The target is a chemoreceptor zinc-binding domain-containing protein from Cyanophyceae, possibly just one domain of it.

Target sequence: MVNFSLAKAKHAIWNVKLTTFIGCNNAAAPENCLVSYRDCQFGKWLYTQGLSGYRTLAEMREIELVHRQLHQMALEVIQLKEANQIQMAQEKVIEMQIVSQRMMQLMDKVAQTATVSSQN

Starting nanobody, numbered sequentially along the chain: QVQLVESGGGLVQAGDSLRVSCAGSGFTDRVVIMGWFRQAPGKEREFVASIYDDDDEYYADSVRGRFTISRDNAESMMYLQMNSLKPEDTAVYYCAALIRRRPSPNGPRLSIYWGQGTQVTVSS

Backbone model:
């Protein structure tokens, strides 16, 4: 069974690292925010297990696009922090948290579909 | 044009209840999450509560059990019922909406809209 809970946890850690980066003057940008959307911990799960099992679900396709949007937003946060625009970076992270909530909702819907299908 | 307008803020005493409202207009696409955030003086804006398009509700630990989020889709309204208010709840309260735009060649895009905020002050 594909482990949706582990994938959600990988994303939550990514969010915490980005928030910590903004709050620390000397923190280096988190490495998972500097790699492509395919190569972060959540992205590796998405392109090896998530999509291979559930590509035809509309929810899974939206997860892929929302995840790409989150990586674009993360690069904007890093650019704002490096330009010393800390308040704007903080506002963008809050917006990313809302977008992340949508991705987590979609993950739960796909997990529910997977459970029903395995029972039938 | 999407607009969100909060109302219902005010000055109350510790232990009182207050309900804040968020009126939405201009929704031409699917609203997938609505929520409340707050910002106290000198602090970062923080999450308070959210309600999803399937009616699931989520709360920050500091307000769970005291605050209740709800919505009325027919009237495009969202509410936050705040009970057992504490001085620590003093903040500007903002509503937010996450809207899924129609698909484009690059796929669907989520847009975030914010209200202007309503002040809630809880005196001891």
């Amino acid at each position: 069974m594909v482990n949706f809970s582990l994938a959600k946890a990988k994303h939550a850690i990514w969010n915490v690292k980005l928030t910590t980066f903004i709050g620390c003057n000397n923190a280096a940008a988190p490495e998972n925010c500097l790699v492509s959307y395919r190569d972060c911990q959540f992205g590796k799960w998405l392109y090896t297990q998530g999509l291979s099992g559930y590509r035809t679900l509309a929810e899974m396709r939206e997860i892929e696009l929302v995840h790409r949007q989150l990586h674009q937003m993360a690069l904007e946060v890093i650019q704002l922090k490096e330009a010393n625009q800390i308040q704007m970076a903080q506002e963008k992270v809050i917006e990313m948290q809302i977008v992340s909530q949508r991705m987590m909702q979609l993950m739960d819907k796909v997990a529910q579909t997977a459970t029903v299908s395995s029972q039938n | 044009q999407v607009q969100l307008v909060e109302s219902g803020g005010g000055l109350v005493q510790a232990g009182d209840s207050l309900r804040v409202s968020c009126a939405g207009s201009g929704f031409t696409d699917r609203v997938v999450i609505m929520g409340w955030f707050r910002q106290a003086p000198g602090k970062e804006r923080e999450f308070v509560a959210s309600i999803y398009d399937d009616d699931d509700e989520y709360y920050a630990d500091s307000v769970r059990g005291r605050f209740t989020i709800s919505r009325d889709n027919a009237e495009s309204m969202m509410y936050l019922q705040m009970n057992s208010l504490k001085p620590e709840d003093t903040a500007v309260y903002y509503c937010a909406a996450l809207i899924r735009r129609r698909p484009s060649p690059n796929g669907p895009r989520l847009s975030i809209y914010w209200g202007q905020g309503t002040q809630v002050t809880v005196s001891s």

All structures here are computed, and every verdict on binding comes from a prediction about the interface, not from a measurement.

Q: In the nanobody's CDR3, Ile112 rests against the target's Glu95 and Val99. What does I112V do?

A: The variant ranks higher and becomes the template, the design on which further steps build. Val112 keeps Glu95 but meets Ile98 in place of Val99, and the binder's Asp54 gains a hydrogen bond to the target's Gln105. The smaller side chain may settle a little differently against the helix, though the cause of the gain is uncertain.

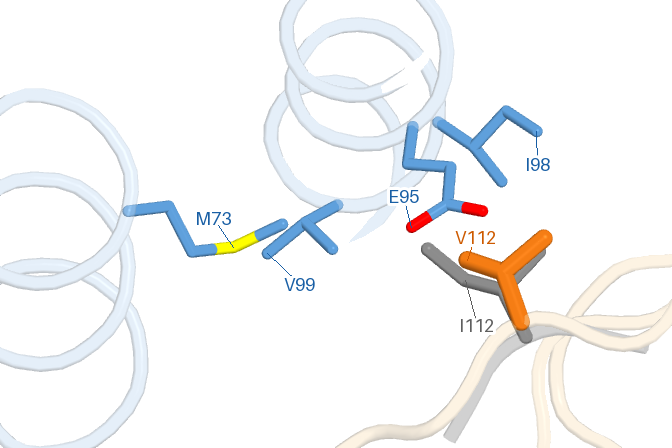
I112V near Met73, Glu95, Ile98 and Val99, with the old side chain gray, the new one orange and target residues blue. Each close-up shows one of several predicted models, with close polar atoms joined by dashes; the text counts only contacts that most of the models share.

Q: The template's Arg100, also in CDR3, lies against the target's Glu62. How does R100S compare?

A: It is superior by the score and is carried forward. Ser100 has no lasting contact with the target, and the Asp54 hydrogen bond disappears. One possible benefit is the removal of a positive charge that, in the starting model, sits close to the target's Arg102.

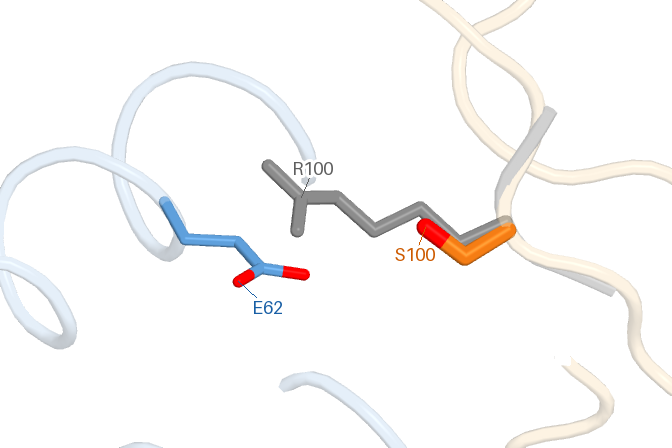
R100S beside the target's Glu62.

Q: Val32 in CDR1 leans on the target's Arg102, while Pro108 in CDR3 only grazes Gln69. What follows from V32Q/P108S?

A: Predicted binding is much weaker, so the template stands. Gln32 adds a hydrogen bond to Arg102, and Ser108 remains at the fringe of Gln69. The binder's Ser50 loses its hydrogen bond to Gln101, and its Arg30 no longer sits near Arg102. A polar group at 32 or a looser loop without proline could be responsible; the two cannot be separated here.

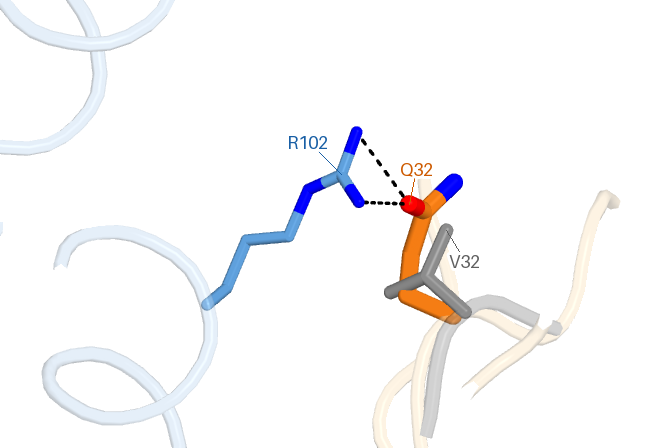
V32Q next to the target's Arg102.

Q: Leu98 in CDR3 nestles against the target's Ile98, Val99 and Arg102. What happens with L98M?

A: The calculation strongly disfavors it, and it is dropped. The model cannot place the binder reliably, so there are no new contacts to read. Methionine is also hydrophobic, but it is longer and unbranched, which suggests that this site depends on leucine's shape.

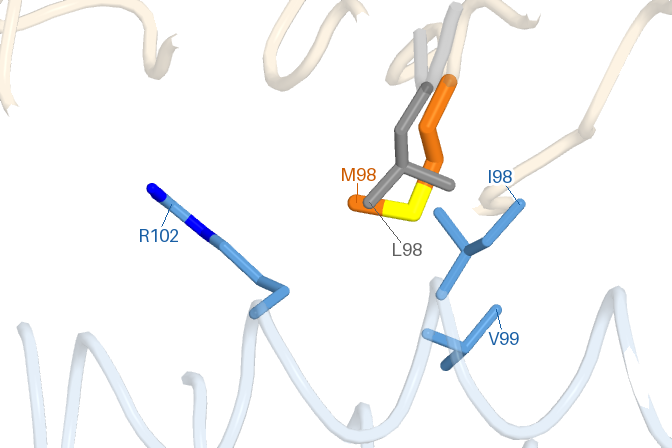
L98M with the target's Ile98, Val99 and Arg102.

Q: Arg109 in CDR3 forms a salt bridge with the target's Glu62 and a backbone hydrogen bond to Gln69. Where does R109I rank?

A: It comes out about level with the template, which is retained. Ile109 makes neither interaction and merely brushes Gln69. The salt bridge therefore seems dispensable, perhaps because an exposed charge pair gains little over contact with water.

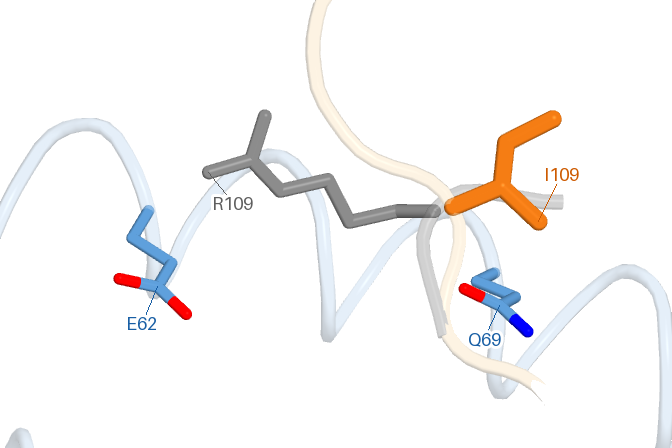
R109I alongside the target's Glu62 and Gln69.

Q: Tyr52 in CDR2 lies across the target's Gln101 and Gln105, and Arg109 still engages Glu62 and Gln69. What about Y52F/R109I?

A: The pair scores above the template and replaces it. Phe52 covers the same glutamines, while Ile109 now packs against Leu65 and Val66 and keeps the backbone bond to Gln69. The binder's Tyr58 also reaches Gln101. Since R109I alone is neutral, the gain appears to need Y52F, either by itself or in combination. The ring may be all that position 52 requires, with the hydroxyl adding little.

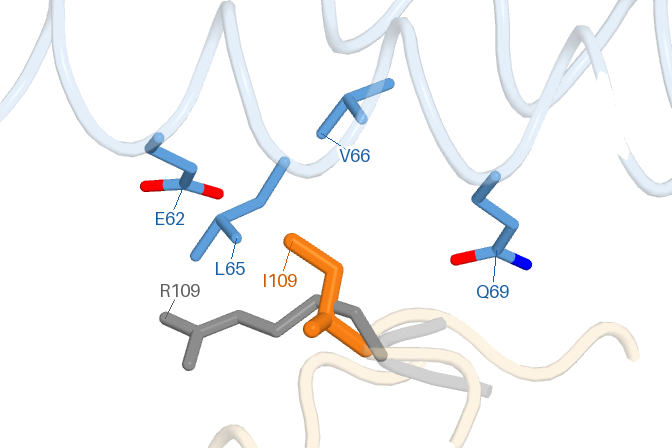
R109I among the target's Glu62, Leu65, Val66 and Gln69.

Q: Arg30 in CDR1 sits near the like-charged target residue Arg102, and the binder's Ser100 makes no regular contact. Does R30K/S100T change the prediction?

A: The ranking hardly moves, and neither substitution is kept. Lys30 and Thr100 both lack a consistent partner on the target. Both changes are conservative and peripheral, and moving the charge away from Arg102 brings no evident benefit in this pairing.

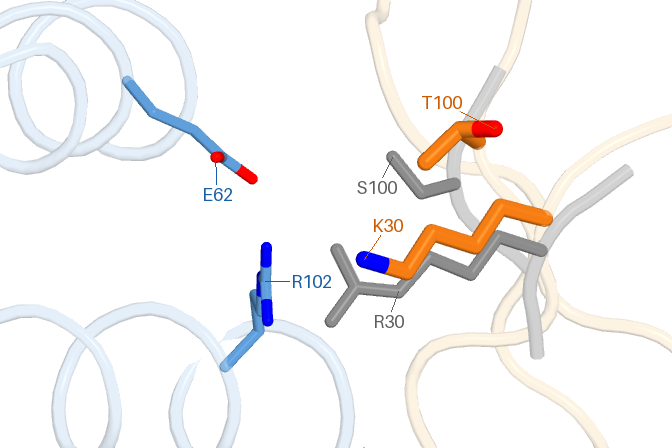
R30K/S100T with the target's Glu62 and Arg102.

Q: The template's Val112 touches the target's Glu95 and Ile98. What does the reversal V112I do at this step?

A: Predicted binding is essentially unchanged, so valine stays. Ile112 adds Val99 to those contacts, while the binder's Arg45 loses touch with Ile94. Valine's earlier advantage evidently depends on the surrounding design, and either branched side chain fits this template.

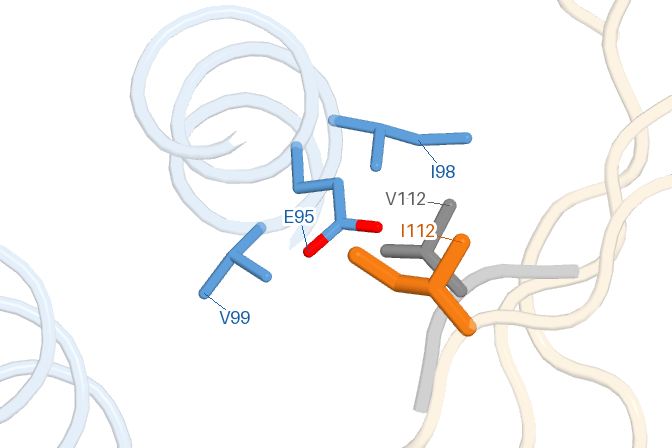
V112I against the target's Glu95, Ile98 and Val99.

Q: Ile33 in CDR1 contacts the target's Gln101 and Arg102. How does I33L fare?

A: It scores about the same and is not adopted, although many contacts shift. Leu33 moves to the target's Ile98, Phe52 reaches Arg102, and Asp54 gains a hydrogen bond to Gln105 and a salt bridge with Lys109. Meanwhile, the binder's Glu44 lets go of Gln90, and Asp53 loses its salt bridge with Arg102. The gains and losses plausibly cancel.

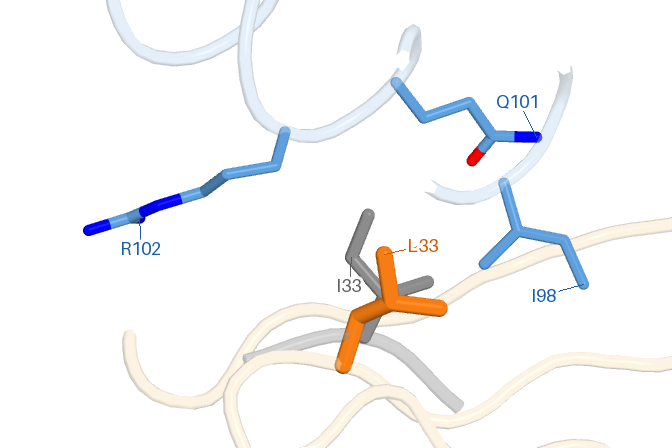
I33L near the target's Ile98, Gln101 and Arg102.

Q: Ser50 in CDR2 hydrogen-bonds to the target's Gln101. What is the effect of S50Q?

A: The calculation has no clear preference, and the template keeps serine. Gln50 preserves the hydrogen bond and also presses against Gln101, but the binder's Phe47 and Tyr58 lose their contact with that residue. The longer side chain seems to take over packing that its aromatic neighbors already supply.

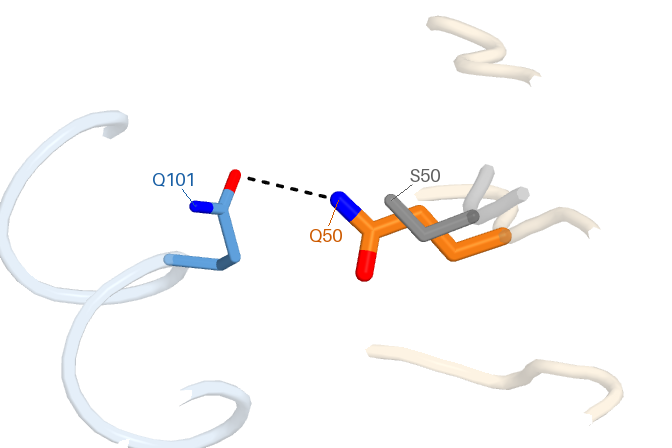
S50Q facing the target's Gln101.

Q: Tyr58 in CDR2 rests on the target's Gln101. Leu110 in CDR3 sits against Val66 and Arg102, with a backbone hydrogen bond to Gln69. What comes of Y58D/L110M?

A: This variant ranks lower and is set aside. Asp58 scarcely reaches Gln101, and the binder's Phe47 also comes away from it. Met110 retains leucine's contacts and adds Glu62. Losing the aromatic cover over Gln101 is a reasonable explanation, but the flexible methionine may share the cost, since neither substitution is tested alone.

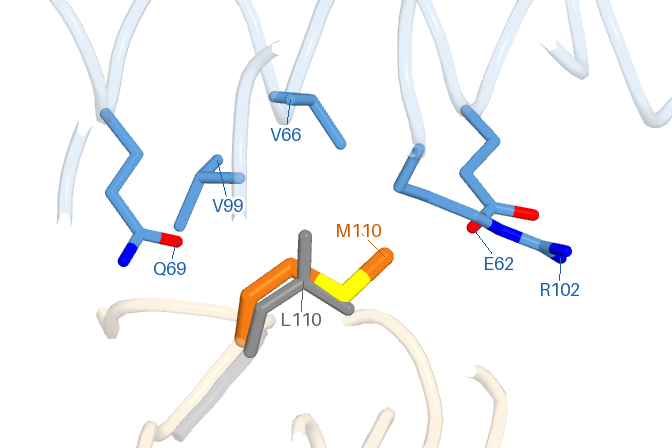
L110M surrounded by the target's Glu62, Val66, Gln69, Val99 and Arg102.

Q: The template's Ile109 lies on the target's Leu65 and Val66, and its backbone bonds to Gln69. How does I109L compare?

A: The two are roughly tied by the score, so isoleucine remains. Leu109 keeps the backbone bond but gives up the side-chain packing. Together with the neutral exchange of arginine for isoleucine, this suggests that no particular side-chain contact is essential here.

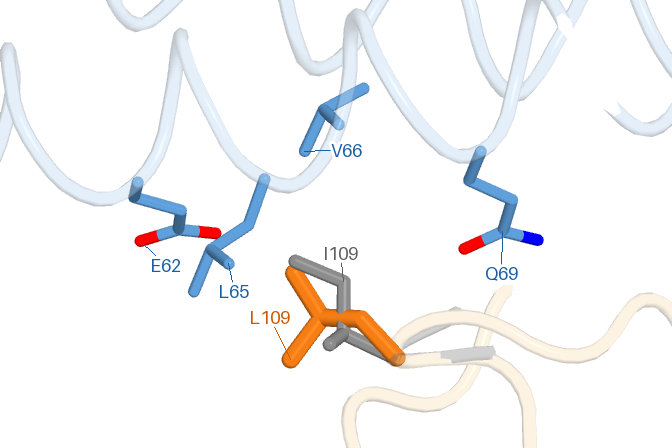
I109L with the target's Glu62, Leu65, Val66 and Gln69.

Q: The binder's Leu110 spans the target's Val66 and Arg102 while bonding to Gln69 through its backbone. What does the isomer swap L110I do?

A: It scores far below the template and is discarded. Ile110 holds on to Val66 and Gln69 but touches Val99 instead of Arg102. The binder also loses the salt bridge from Asp53 to Arg102 and the contact of Tyr58 with Gln101. Isoleucine branches closer to the backbone and may fail to support Arg102 where the rest of the binder meets it.

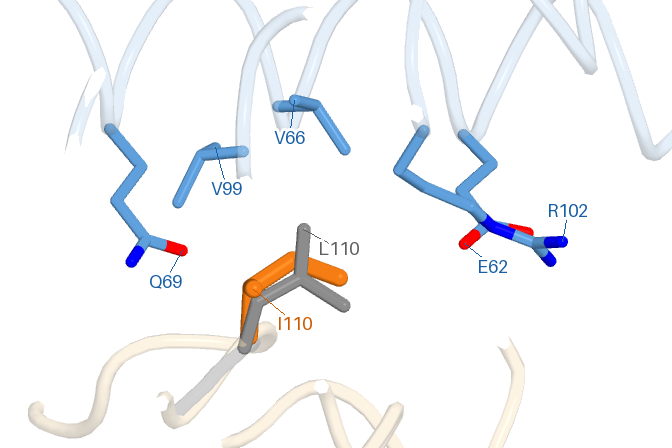
L110I amid the target's Glu62, Val66, Gln69, Val99 and Arg102.

Q: Asp53 in CDR2 makes a salt bridge with the target's Arg102 and a hydrogen bond to Gln105. How is D53Y judged?

A: It is markedly inferior by the score, and aspartate is retained. Tyr53 makes only glancing contact with Arg102. The binder's Asp54 and Asp56 pick up hydrogen bonds to Gln105, and Asp54 pairs with Lys109. However, its Leu98 loses packing against Arg102, as do Glu44 against Gln90 and Arg45 against Ile94. A bulky neutral ring probably both removes a useful charge pair and shifts the binder's seating.

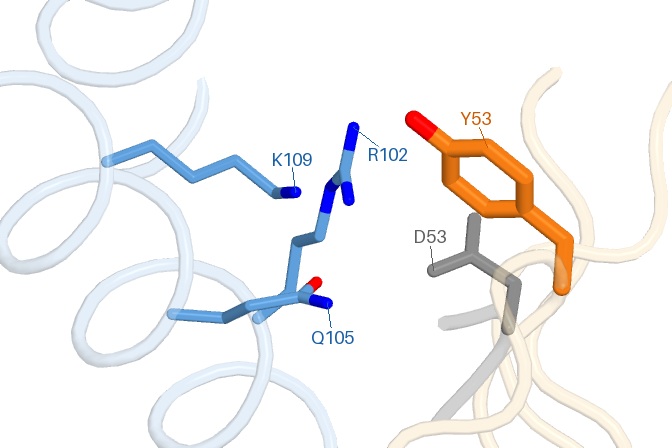
D53Y near the target's Arg102, Gln105 and Lys109.

Q: The binder's Leu98 fits against the target's Ile98, Val99 and Arg102, whereas its Ser100 stays largely clear of the target. What results from L98I/S100P?

A: Predicted binding is far weaker, and the template is unchanged. No trustworthy arrangement of the complex emerges. The resemblance to L98M makes the loss of leucine a suspect, but proline restricts the backbone and could distort CDR3 on its own.

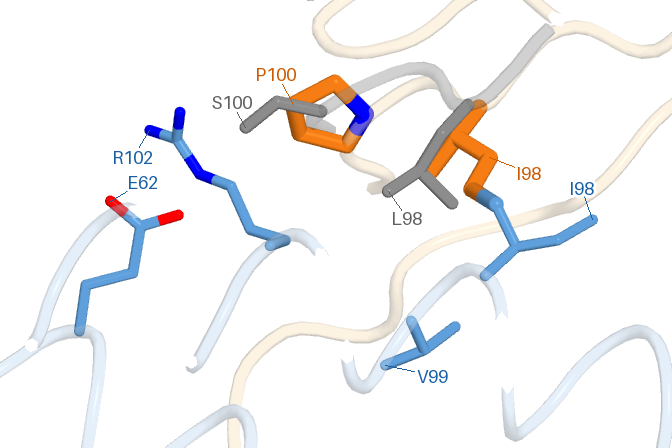
L98I/S100P with the target's Glu62, Ile98, Val99 and Arg102.

Q: Pro108 in the template's CDR3 rests against the target's Gln69. What does P108K do?

A: It ranks about equally and is not carried forward. Lys108 contacts Gln69 just as proline does, so this edge position seems to tolerate a long, charged side chain. That hints that V32Q is the costlier half of V32Q/P108S, although both the replacement and the template differ.

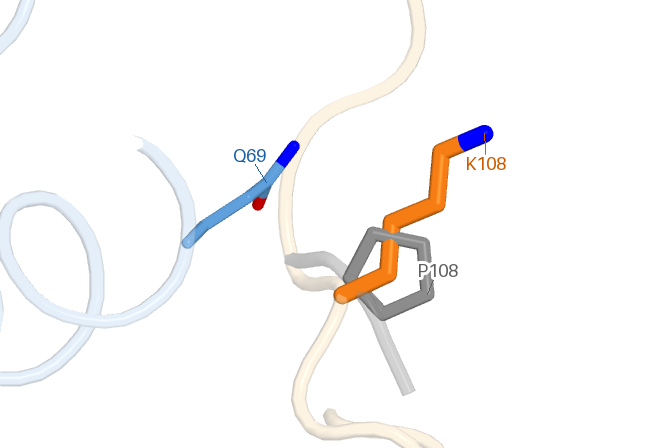
P108K beside the target's Gln69.

The best design overall carries Y52F/R100S/R109I/I112V. It ranks far higher than the starting nanobody, and its predicted interface is of moderate confidence.

Final sequence: QVQLVESGGGLVQAGDSLRVSCAGSGFTDRVVIMGWFRQAPGKEREFVASIFDDDDEYYADSVRGRFTISRDNAESMMYLQMNSLKPEDTAVYYCAALISRRPSPNGPILSVYWGQGTQVTVSS

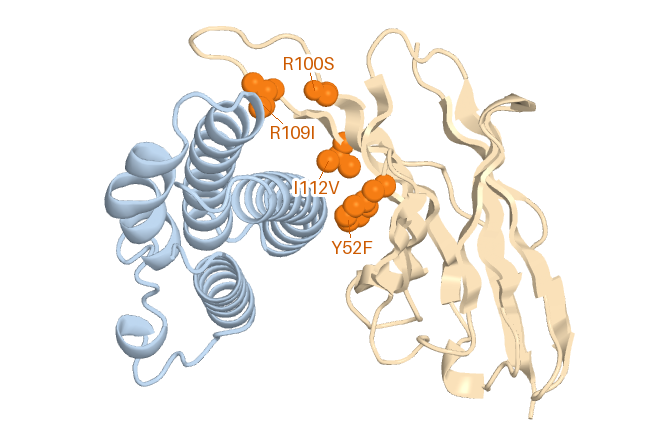
The whole final complex, with the target pale blue, the binder pale orange and side chains that differ from the start as orange spheres.

The predictions favor a binder that fits closely around the target's Arg102 and the nearby helical patch of Ile98, Val99 and Val66. The preferred side chains are leucine at binder positions 98 and 110 and aspartate at 53, which pairs with Arg102 and hydrogen-bonds to Gln105. Small hydrophobic residues at 32 and 33 line the same region. Around the target's Gln101, the favored arrangement has aromatic rings at 47, 52 and 58, with phenylalanine at 52, and a hydrogen-bonding residue at 50. The framework's Phe37 and Trp114 cover Ile94 and Ile98 in the model, though no step substitutes them.

The calculation prefers serine to arginine at binder position 100, accepts valine or isoleucine at 112, and allows some variety at 108 and 109. It argues against reshaping the leucines, replacing Asp53 with a bulky neutral residue, or making the paired changes V32Q/P108S and Y58D/L110M. Extra polar contacts at the rim do not raise predicted binding when they come at the expense of the fit around Arg102.